# Reading a Binder's Interface, One Mutant at a Time

## The two chains and the site

Our target is a flavodoxin-like domain-containing protein from the Terrabacteria group: MKKMLVVYYSWSNGNTKRIAEQLTNGTGADIARIETAEPYSGSHEDVVEQGKREVEAGFMPQINPISVNLADYDVIAIGTPTWWYTMAPAVLTFLTTNDFTGKTVIPFMTNGGWPGHVIKDMKENCKGAAFAHEMQIQFDSKGKDHLETSEEVITEWIGQINTDINK

Facing it is a minibinder of 89 residues, the starting design: DDDDDDEELEELAEAARELAARLKEHGLLDSAFAEFLAELVRVARRDEAAAQGLRRIRAYLRKFKGTDDPAAAREYRDELLFSVFGIPR

Predicted structure:
């Protein structure tokens, strides 16, 4: 039996948080949130503009220490929203400041209809990881919290992960 | 088949430029979105996700065609933006 952690970043209403919690509840994993040391502030439009500049620069904002020790886990699911075609900058910080040698990483992401190359970028930044069960979860394209990916697809994804961690 | 791909890439680039021009006409084109459209065009030959994004822009341009209504243009821009910047309001 493998020990699993779900790590995620989510800003605003928490579409990525919802999926991370669903995965945690379905697997019995531990869960940890990635938080920037300096929260994004201002209007939604301010964060959209700042996010573009950070993504283009490859900026790695400082993040708070996560609440658990990664060394304790065999499997780490890592979740991000889509920020300008790629992962959120805080997730880039998390990936690049940790070593995933000997671990299986499960990358998952939420999007509004354009998956971009979020998963590809995540994989390129996970030093030493093996990868399994990557997942793209689509929400509505109008910036709301309506889930477009069927619950059946999500349930099957979680079930496949459960099978692998419990063998 | 390469000639067909080059022809489509040129059509996709033109769609992005047309969208940018229409949004600019209504005062709705900001620098972040303009830079994003340019990036999609620049990488589309080697990046299938970017090419697919441009194909969605071409399809959306049809909804914008023939309208002078700034509110409709604003809604269209916002829908595209939320598709690529997945932070709900």
């Amino acid at each position: 039996m493998k020990k699993m952690l779900v790590v995620y970043y989510s800003w605003s209403n928490g579409n990525t948080k919802r999926i991370a919690e669903q995965l945690t509840n379905g697997t019995g994993a531990d869960i940890a949130r990635i938080e920037t040391a300096e929260p994004y502030s201002g209007s939604h439009e301010d964060v959209v503009e700042q996010g573009k500049r950070e993504v283009e620069a490859g900026f790695m904002p400082q993040i708070n220490p996560i609440s658990v020790n990664l060394a304790d886990y065999d499997v780490i699911a890592i979740g991000t929203p889509t920020w300008w075609y790629t992962m959120a900058p805080a997730v880039l910080t998390f990936l690049t400041t940790n070593d995933f040698t000997g671990k299986t990483v499960i990358p998952f992401m939420t999007n509004g209809g354009w998956p971009g190359h979020v998963i590809k970028d995540m994989k390129e930044n996970c030093k030493g990881a093996a990868f399994a069960h990557e997942m793209q979860i689509q929400f509505d394209s109008k910036g709301k919290d309506h889930l477009e990916t069927s619950e059946e697809v999500i349930t099957e994804w979680i079930g496949q992960i459960n099978t692998d961690i419990n063998k | 088949d390469d000639d067909d791909d080059d022809e489509e890439l040129e059509e996709l680039a033109e769609a992005a430029r047309e969208l940018a021009a229409r949004l600019k006409e209504h005062g709705l084109l900001d620098s972040a979105f303009a830079e994003f459209l340019a990036e999609l065009v620049r990488v589309a030959r080697r990046d299938e996700a970017a090419a697919q994004g441009l194909r969605r822009i071409r399809a959306y341009l049809r909804k914008f065609k023939g309208t002078d209504d700034p509110a409709a243009a604003r809604e269209y821009r916002d829908e595209l933006l939320f598709s690529v910047f997945g932070i709900p309001r």

Structures and outcomes here are all computed, not measured: a structure prediction model expects these effects, and real binding may not follow them.

Where do the two chains meet? On the target, look for aromatic loops: Trp83, Trp84 and Tyr85 in one, Trp114 in another, with Gly113, Gly116 and His117 close to it. Around them lie Trp11, Ser12 and Asn13, a helix carrying His44, Val48 and Lys52, and a polar edge at Ser141 and Lys142. The binder answers with its helices 2, 3 and 4 and its C-terminal tail. Phe33, Phe36 and Leu40 come from helix 2, Ala49, Ala50 and Arg56 from helix 3, Glu79, Phe82, Val84 and Phe85 from helix 4, and Ile87, Pro88 and Arg89 from the tail.

## Helices 2 and 4 at the aromatic loops

Q: Assuming the mutant with L40T and E79A together were built, would it beat the running best, here the starting design, at binding the target?

A: Probably not; it would fall far short. In the running best, binder Leu40 rests against the target's Tyr85 and Trp114, while Glu79 hydrogen-bonds to Ser141. The model gives no reliable placement for either new residue. Threonine is smaller and more polar than leucine, and alanine cannot make glutamate's hydrogen bond, so both losses may matter, but the pair cannot be split.

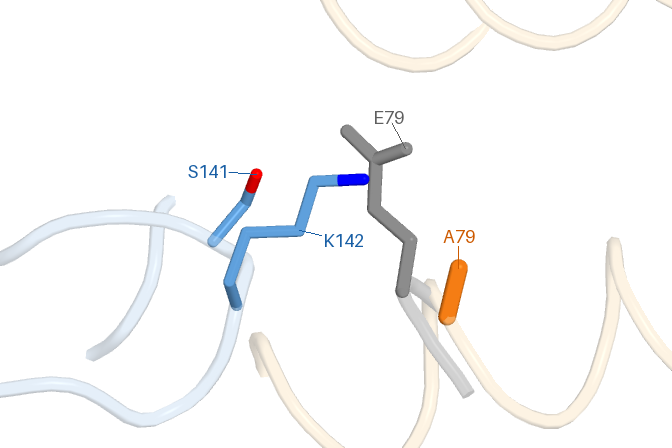
E79A, with the old side chain gray, the new one orange, and the target's Ser141 and Lys142 blue. Here and below, any dashes link polar atoms that lie close in one sampled model; the text counts only contacts that most of the models share.

Q: I'd be very thankful if you could tell me whether the E79S plus V84Y mutant loses or gains affinity relative to the running best.

A: It loses affinity, and by a large predicted margin. Glu79 is again the partner of the target's Ser141, and Val84 sits on Trp114. Neither replacement is placed with confidence. Tyrosine is much bulkier than valine and may not fit, though the serine at 79 could equally be to blame.

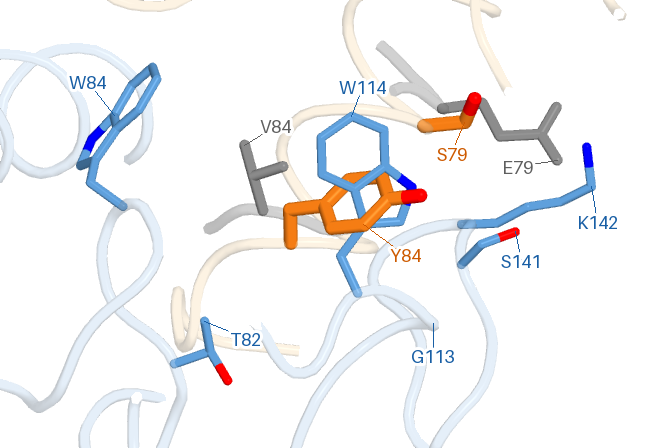
V84Y and E79S laid onto the earlier design's pose, near target residues Trp84, Gly113, Trp114 and Ser141.

Q: On helix 2, would E35G be a gain or a loss for binding to the target?

A: A loss, plainly so in the prediction. This may surprise you, since Glu35 lies near the target's Glu56, and like charges repel. Removing that charge does not pay here. The position of Gly35 is uncertain, so the contacts do not explain the result; one possibility is that glycine loosens the helix.

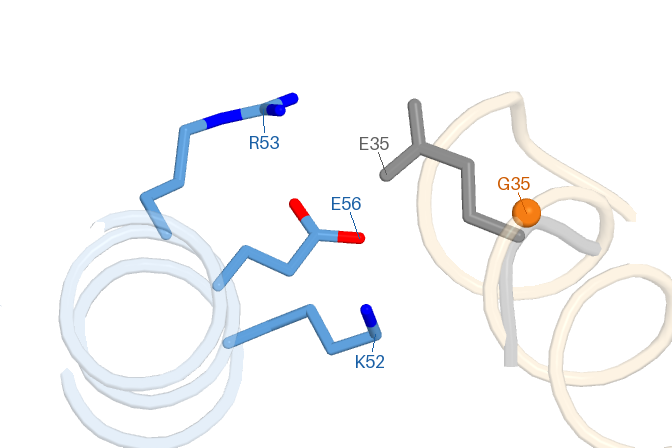
E35G laid onto the earlier design's pose, near target residues Lys52, Arg53 and Glu56.

Q: Does A32V render the binder less effective at binding the target?

A: Yes, less effective, by a plain predicted margin. Ala32 lies on helix 2 against the target's Lys52. Valine is only a little larger and just as nonpolar, yet the model cannot place it dependably. Extra bulk may be unwelcome here, but no contact confirms that.

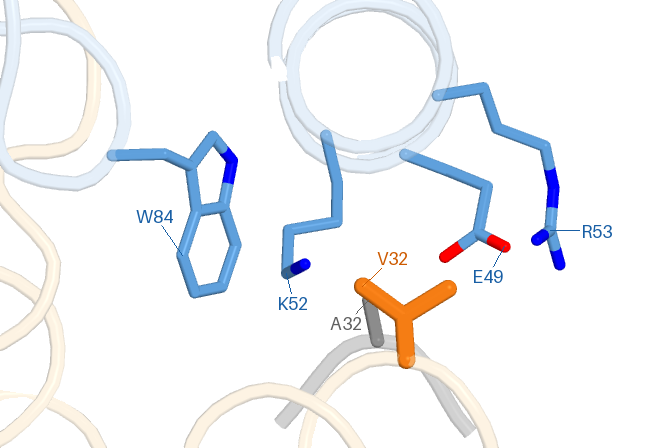
A32V laid onto the earlier design's pose, near target residues Glu49, Lys52, Arg53 and Trp84.

## Helix 3 and the C-terminal tail

Q: If it isn't too much trouble, could you let me know whether A50M with P88E is likely to hurt the interaction with the target?

A: No, it should actually help, and plainly. Both substitutions carry forward into a new running best. Ala50, on helix 3, touches only Tyr85, to which its backbone also hydrogen-bonds. Met50 gives up that bond but covers both Tyr85 and Trp114. In the tail, Pro88 touches Asn13 and bonds to Ser12 through its backbone; Glu88 lies against Asn15 instead. A longer, greasy side chain suits two aromatic neighbors, which may be part of the gain, but the two substitutions are not tested apart.

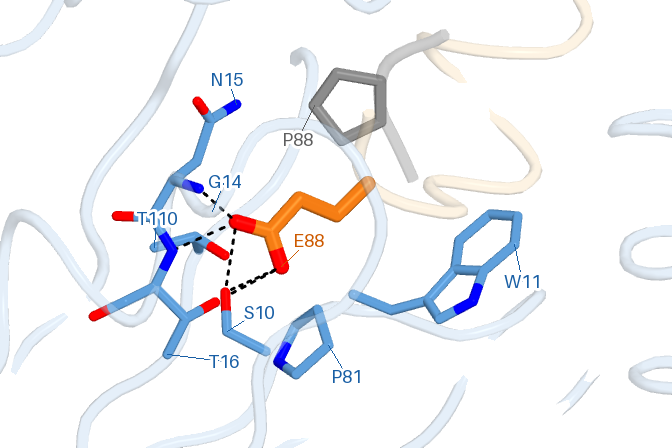
P88E in the binder's tail, near target residues Trp11, Gly14, Asn15 and Thr16.

Q: Assuming the I87S mutant were built, would it beat the running best at binding the target?

A: Probably not; it would fall short. Ile87, in the tail, nestles against the target's Trp11, Val48 and Trp83. Ser87 keeps Trp11, loses the other two, and picks up His44 with a hydrogen bond. That new bond does not seem to repay the nonpolar contact given up by a small, polar side chain.

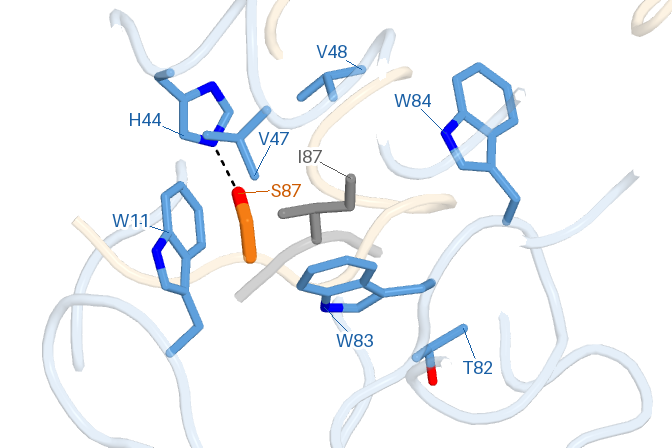
I87S in the tail, near target residues Trp11, His44, Val48 and Trp83.

Q: I'd be very thankful if you could tell me whether the A49E plus E79R mutant loses or gains affinity relative to the running best.

A: It loses affinity, heavily, by the prediction. Ala49 sits on helix 3 against Gly116 and His117, with a backbone hydrogen bond to Trp114. Glu79 bonds to Ser141 and also touches Lys142. Neither new residue has a trustworthy position. Arginine brings positive charge towards the target's lysine, a likely mismatch, while glutamate puts bulk and charge where alanine was snug. Which costs more remains open.

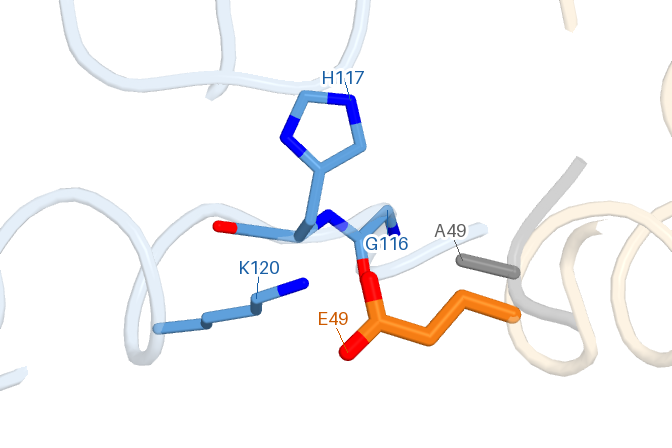
A49E on helix 3, near target residues Gly116, His117 and Lys120.

Q: Back on helix 2, would F36W be a gain or a loss for binding to the target?

A: Neither one; the mutant is predicted to be about even, so the running best stays. Phe36 lies against Trp84 and Trp114. Trp36 makes only light contact with the same pair. Both side chains are large and aromatic, which may be why the exchange is tolerated.

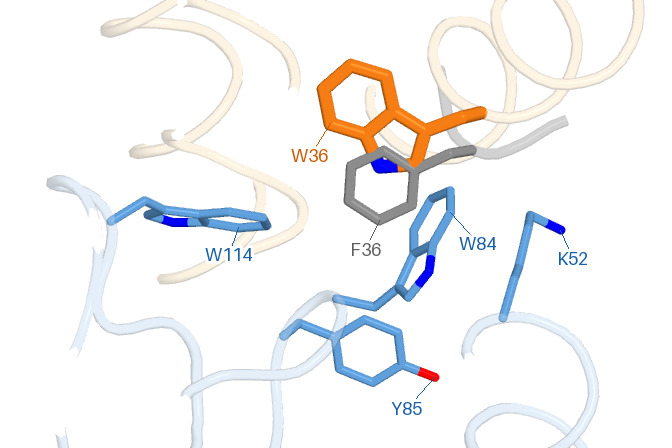
F36W on helix 2, near target residues Lys52, Trp84, Tyr85 and Trp114.

Q: Does R89L render the binder less effective at binding the target?

A: Yes, less effective, by a plain predicted margin. Arg89, the last residue, touches Asn13, and its side chain hydrogen-bonds to the backbone of Gly143. Leu89 shifts to a greasy set of neighbors: Trp11, His44, Val47, Val48 and Trp83. That looks like more contact, not less, so the contacts do not fully explain the loss. The missing side-chain hydrogen bond, which leucine cannot make, may be part of it.

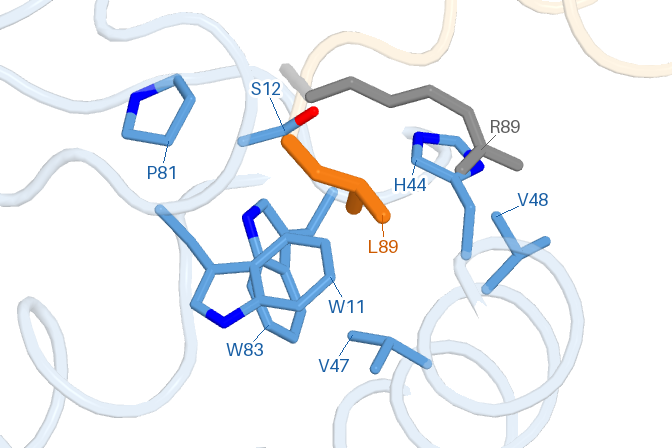
R89L, with the old binder laid onto the new pose, near target residues Trp11, His44, Val48 and Trp83.

Q: If it isn't too much trouble, could you let me know whether D47Y with R89K is likely to hurt the interaction with the target?

A: Yes, it likely hurts it, and badly. Asp47, in the loop before helix 3, hydrogen-bonds to the target's His117. Tyrosine swaps a small, charged side chain for a large aromatic one, a plausible source of trouble. Lysine keeps arginine's positive charge, yet neither residue is placed clearly, and the damage cannot be assigned to one of them.

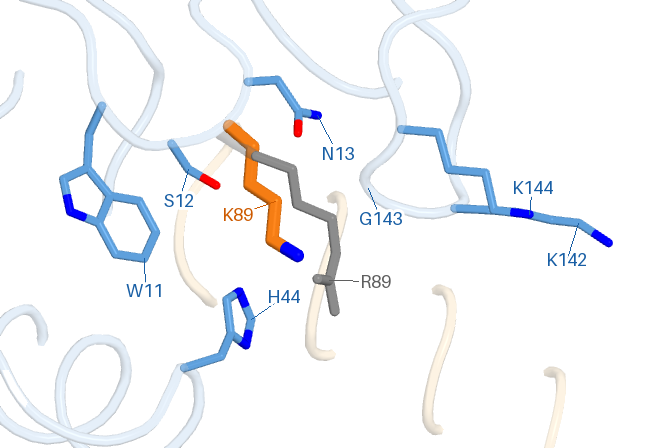
R89K at the end of the tail, near target residues Asn13, His44, Lys142 and Gly143.

Q: Assuming the R56N mutant were built, would it beat the running best at binding the target?

A: Probably not; it would fall short. Arg56, on helix 3, reaches the backbone of Gly113 with a side-chain hydrogen bond and lies along Trp114. Asparagine is also polar, but much shorter and uncharged. It probably cannot reach as far, though its modelled position is unsure.

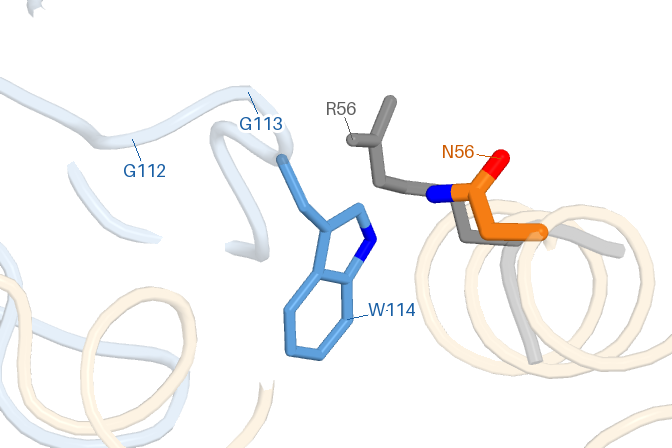
R56N laid onto the earlier design's pose, near target residues Gly112, Gly113 and Trp114.

## Around the glycine loop

Q: I'd be very thankful if you could tell me whether the A49V mutant loses or gains affinity relative to the running best.

A: It gains affinity, and the predicted gain is large. A49V therefore joins A50M and P88E in the running best. Ala49 already touches Gly116 and His117; Val49 keeps both, keeps the backbone hydrogen bond to Trp114, and adds contact with that tryptophan's surface. A slightly larger nonpolar side chain seems to fill the space better.

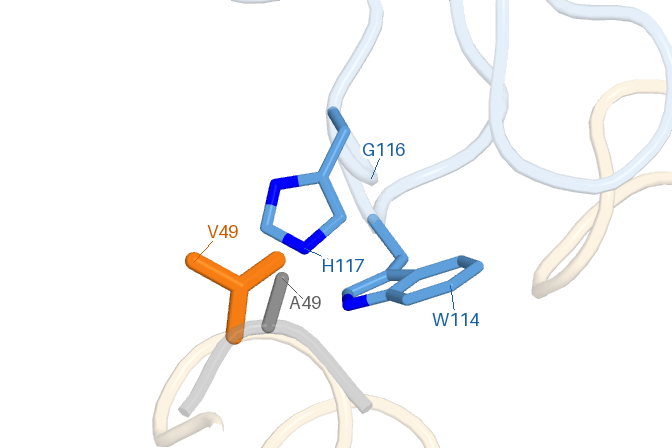
A49V on helix 3, near target residues Trp114, Gly116 and His117.

Q: On helix 4, would S83F be a gain or a loss for binding to the target?

A: A loss, and a large one in the prediction. Ser83 pairs backbone to backbone with Gly113. Phe83 touches Gly113 and Trp114, but that pairing disappears, as does Arg56's hydrogen bond to the backbone of Gly112. The bulky ring probably disturbs a close approach that a small residue allows.

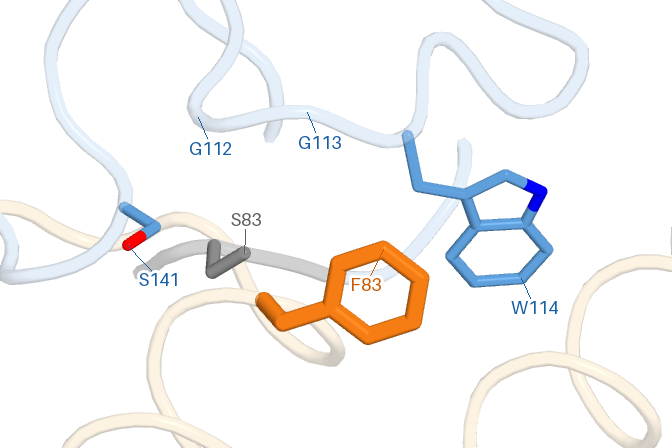
S83F on helix 4, near target residues Gly112, Gly113, Trp114 and Ser141.

Q: Does F85L render the binder less effective at binding the target?

A: Yes, much less effective, by the prediction. Phe85 lies between Trp84 and Trp114 and touches both. Leu85 keeps the backbone pairing with Trp84 but loses Trp114. Leucine is nonpolar too, so greasiness alone is apparently not enough; the aromatic ring seems to matter.

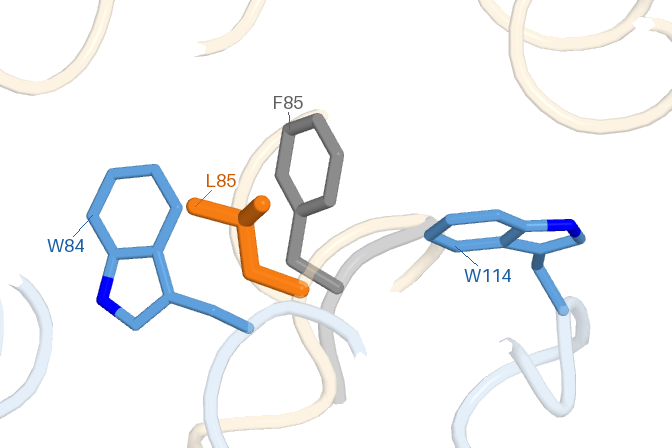
F85L on helix 4, near target residues Trp84 and Trp114.

Q: If it isn't too much trouble, could you let me know whether F82A is likely to hurt the interaction with the target?

A: Yes, it likely hurts it, by a plain margin. Phe82 covers Gly112, Phe139, Asp140 and Ser141. Ala82 touches only Lys142. A salt bridge appears elsewhere, between binder Arg77 and target Glu45, but it does not seem to make up for the lost surface.

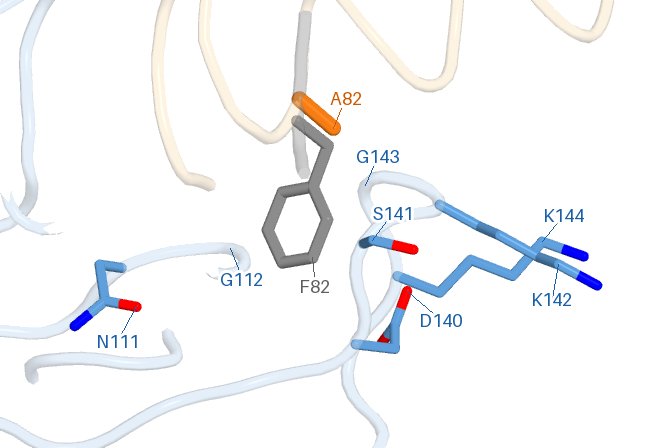
F82A on helix 4, near target residues Gly112, Asp140, Ser141 and Lys142.

Q: Assuming the mutant with F36L and F82R together were built, would it beat the running best at binding the target?

A: Probably not; it would fall far short. Phe36 now touches Lys52, Trp84 and Tyr85, and Phe82 holds the same four residues as before. The model is unsure where either replacement goes. Both substitutions remove an aromatic ring, and Arg82 also brings positive charge near Lys142, so either could contribute.

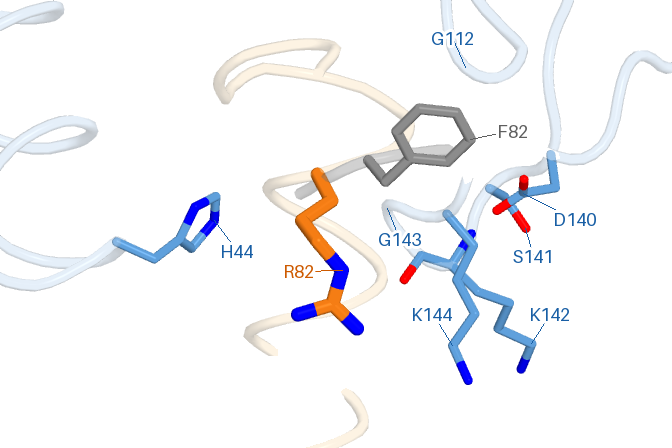
F82R on helix 4, near target residues Gly112, Asp140, Ser141 and Lys142.

Q: I'd be very thankful if you could tell me whether the F36W plus F82A mutant loses or gains affinity relative to the running best.

A: It loses affinity, plainly, by the prediction. Trp36 keeps Lys52 and Tyr85 but trades Trp84 for Glu56. Ala82 again swaps its four neighbors for Lys142 alone. Since F82A is also unfavorable by itself, the missing ring at 82 is a likely contributor, though the share due to Trp36 is unknown.

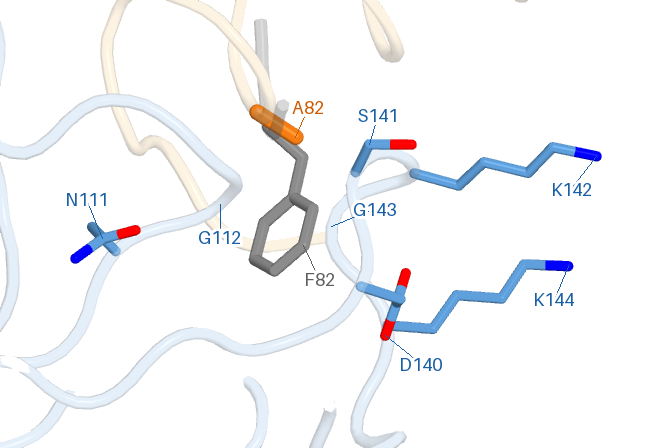
F82A, here combined with F36W, near target residues Gly112, Asp140, Ser141 and Lys142.

## What this target wants from a binder

The overall best is the running best that carries A49V, A50M and P88E: DDDDDDEELEELAEAARELAARLKEHGLLDSAFAEFLAELVRVARRDEVMAQGLRRIRAYLRKFKGTDDPAAAREYRDELLFSVFGIER

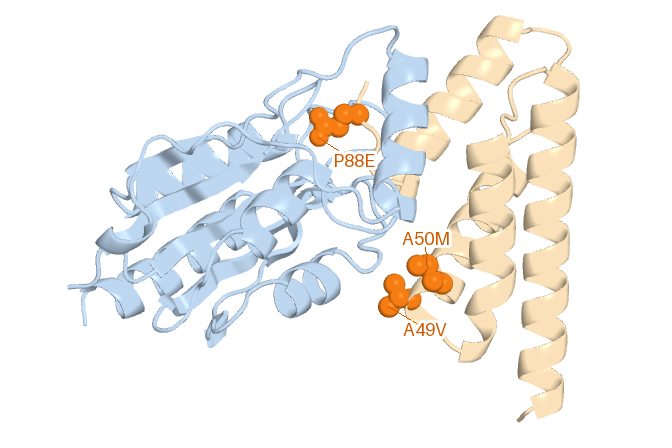
The whole final complex, target pale blue and binder pale orange, with the side chains that differ from the start as orange spheres.

What do the predictions favor? First, aromatic rings on the binder for the target's aromatic loops. Phe85 is the clearest case, since even leucine falls far short. Phe82 needs its size against Gly112 and the Phe139 to Ser141 stretch. Position 36 accepts phenylalanine or tryptophan about equally when changed alone; leucine is seen only in a losing pair.

Second, nonpolar side chains of the right size. Val49 suits the space by Trp114, Gly116 and His117, and Ile87 is better left greasy. Met50 covers Tyr85 and Trp114, but its gain came jointly with Glu88, so keep the credit shared. Small residues are favored at 32 and 83, where valine and phenylalanine respectively do worse.

Third, a few polar anchors. Arg56 reaches the glycine loop's backbone, and asparagine is a poor substitute. Arg89 is better kept than changed to leucine. Glu79 and Asp47 also look worth keeping, with more doubt, because they were changed only alongside other residues.

What should you avoid? Bulk where the backbones run close, glycine at 35, and shortened side chains where a ring or an arginine does the reaching. And do not simply count contacts: the leucine at 89 gains several neighbors and is still predicted to bind less well.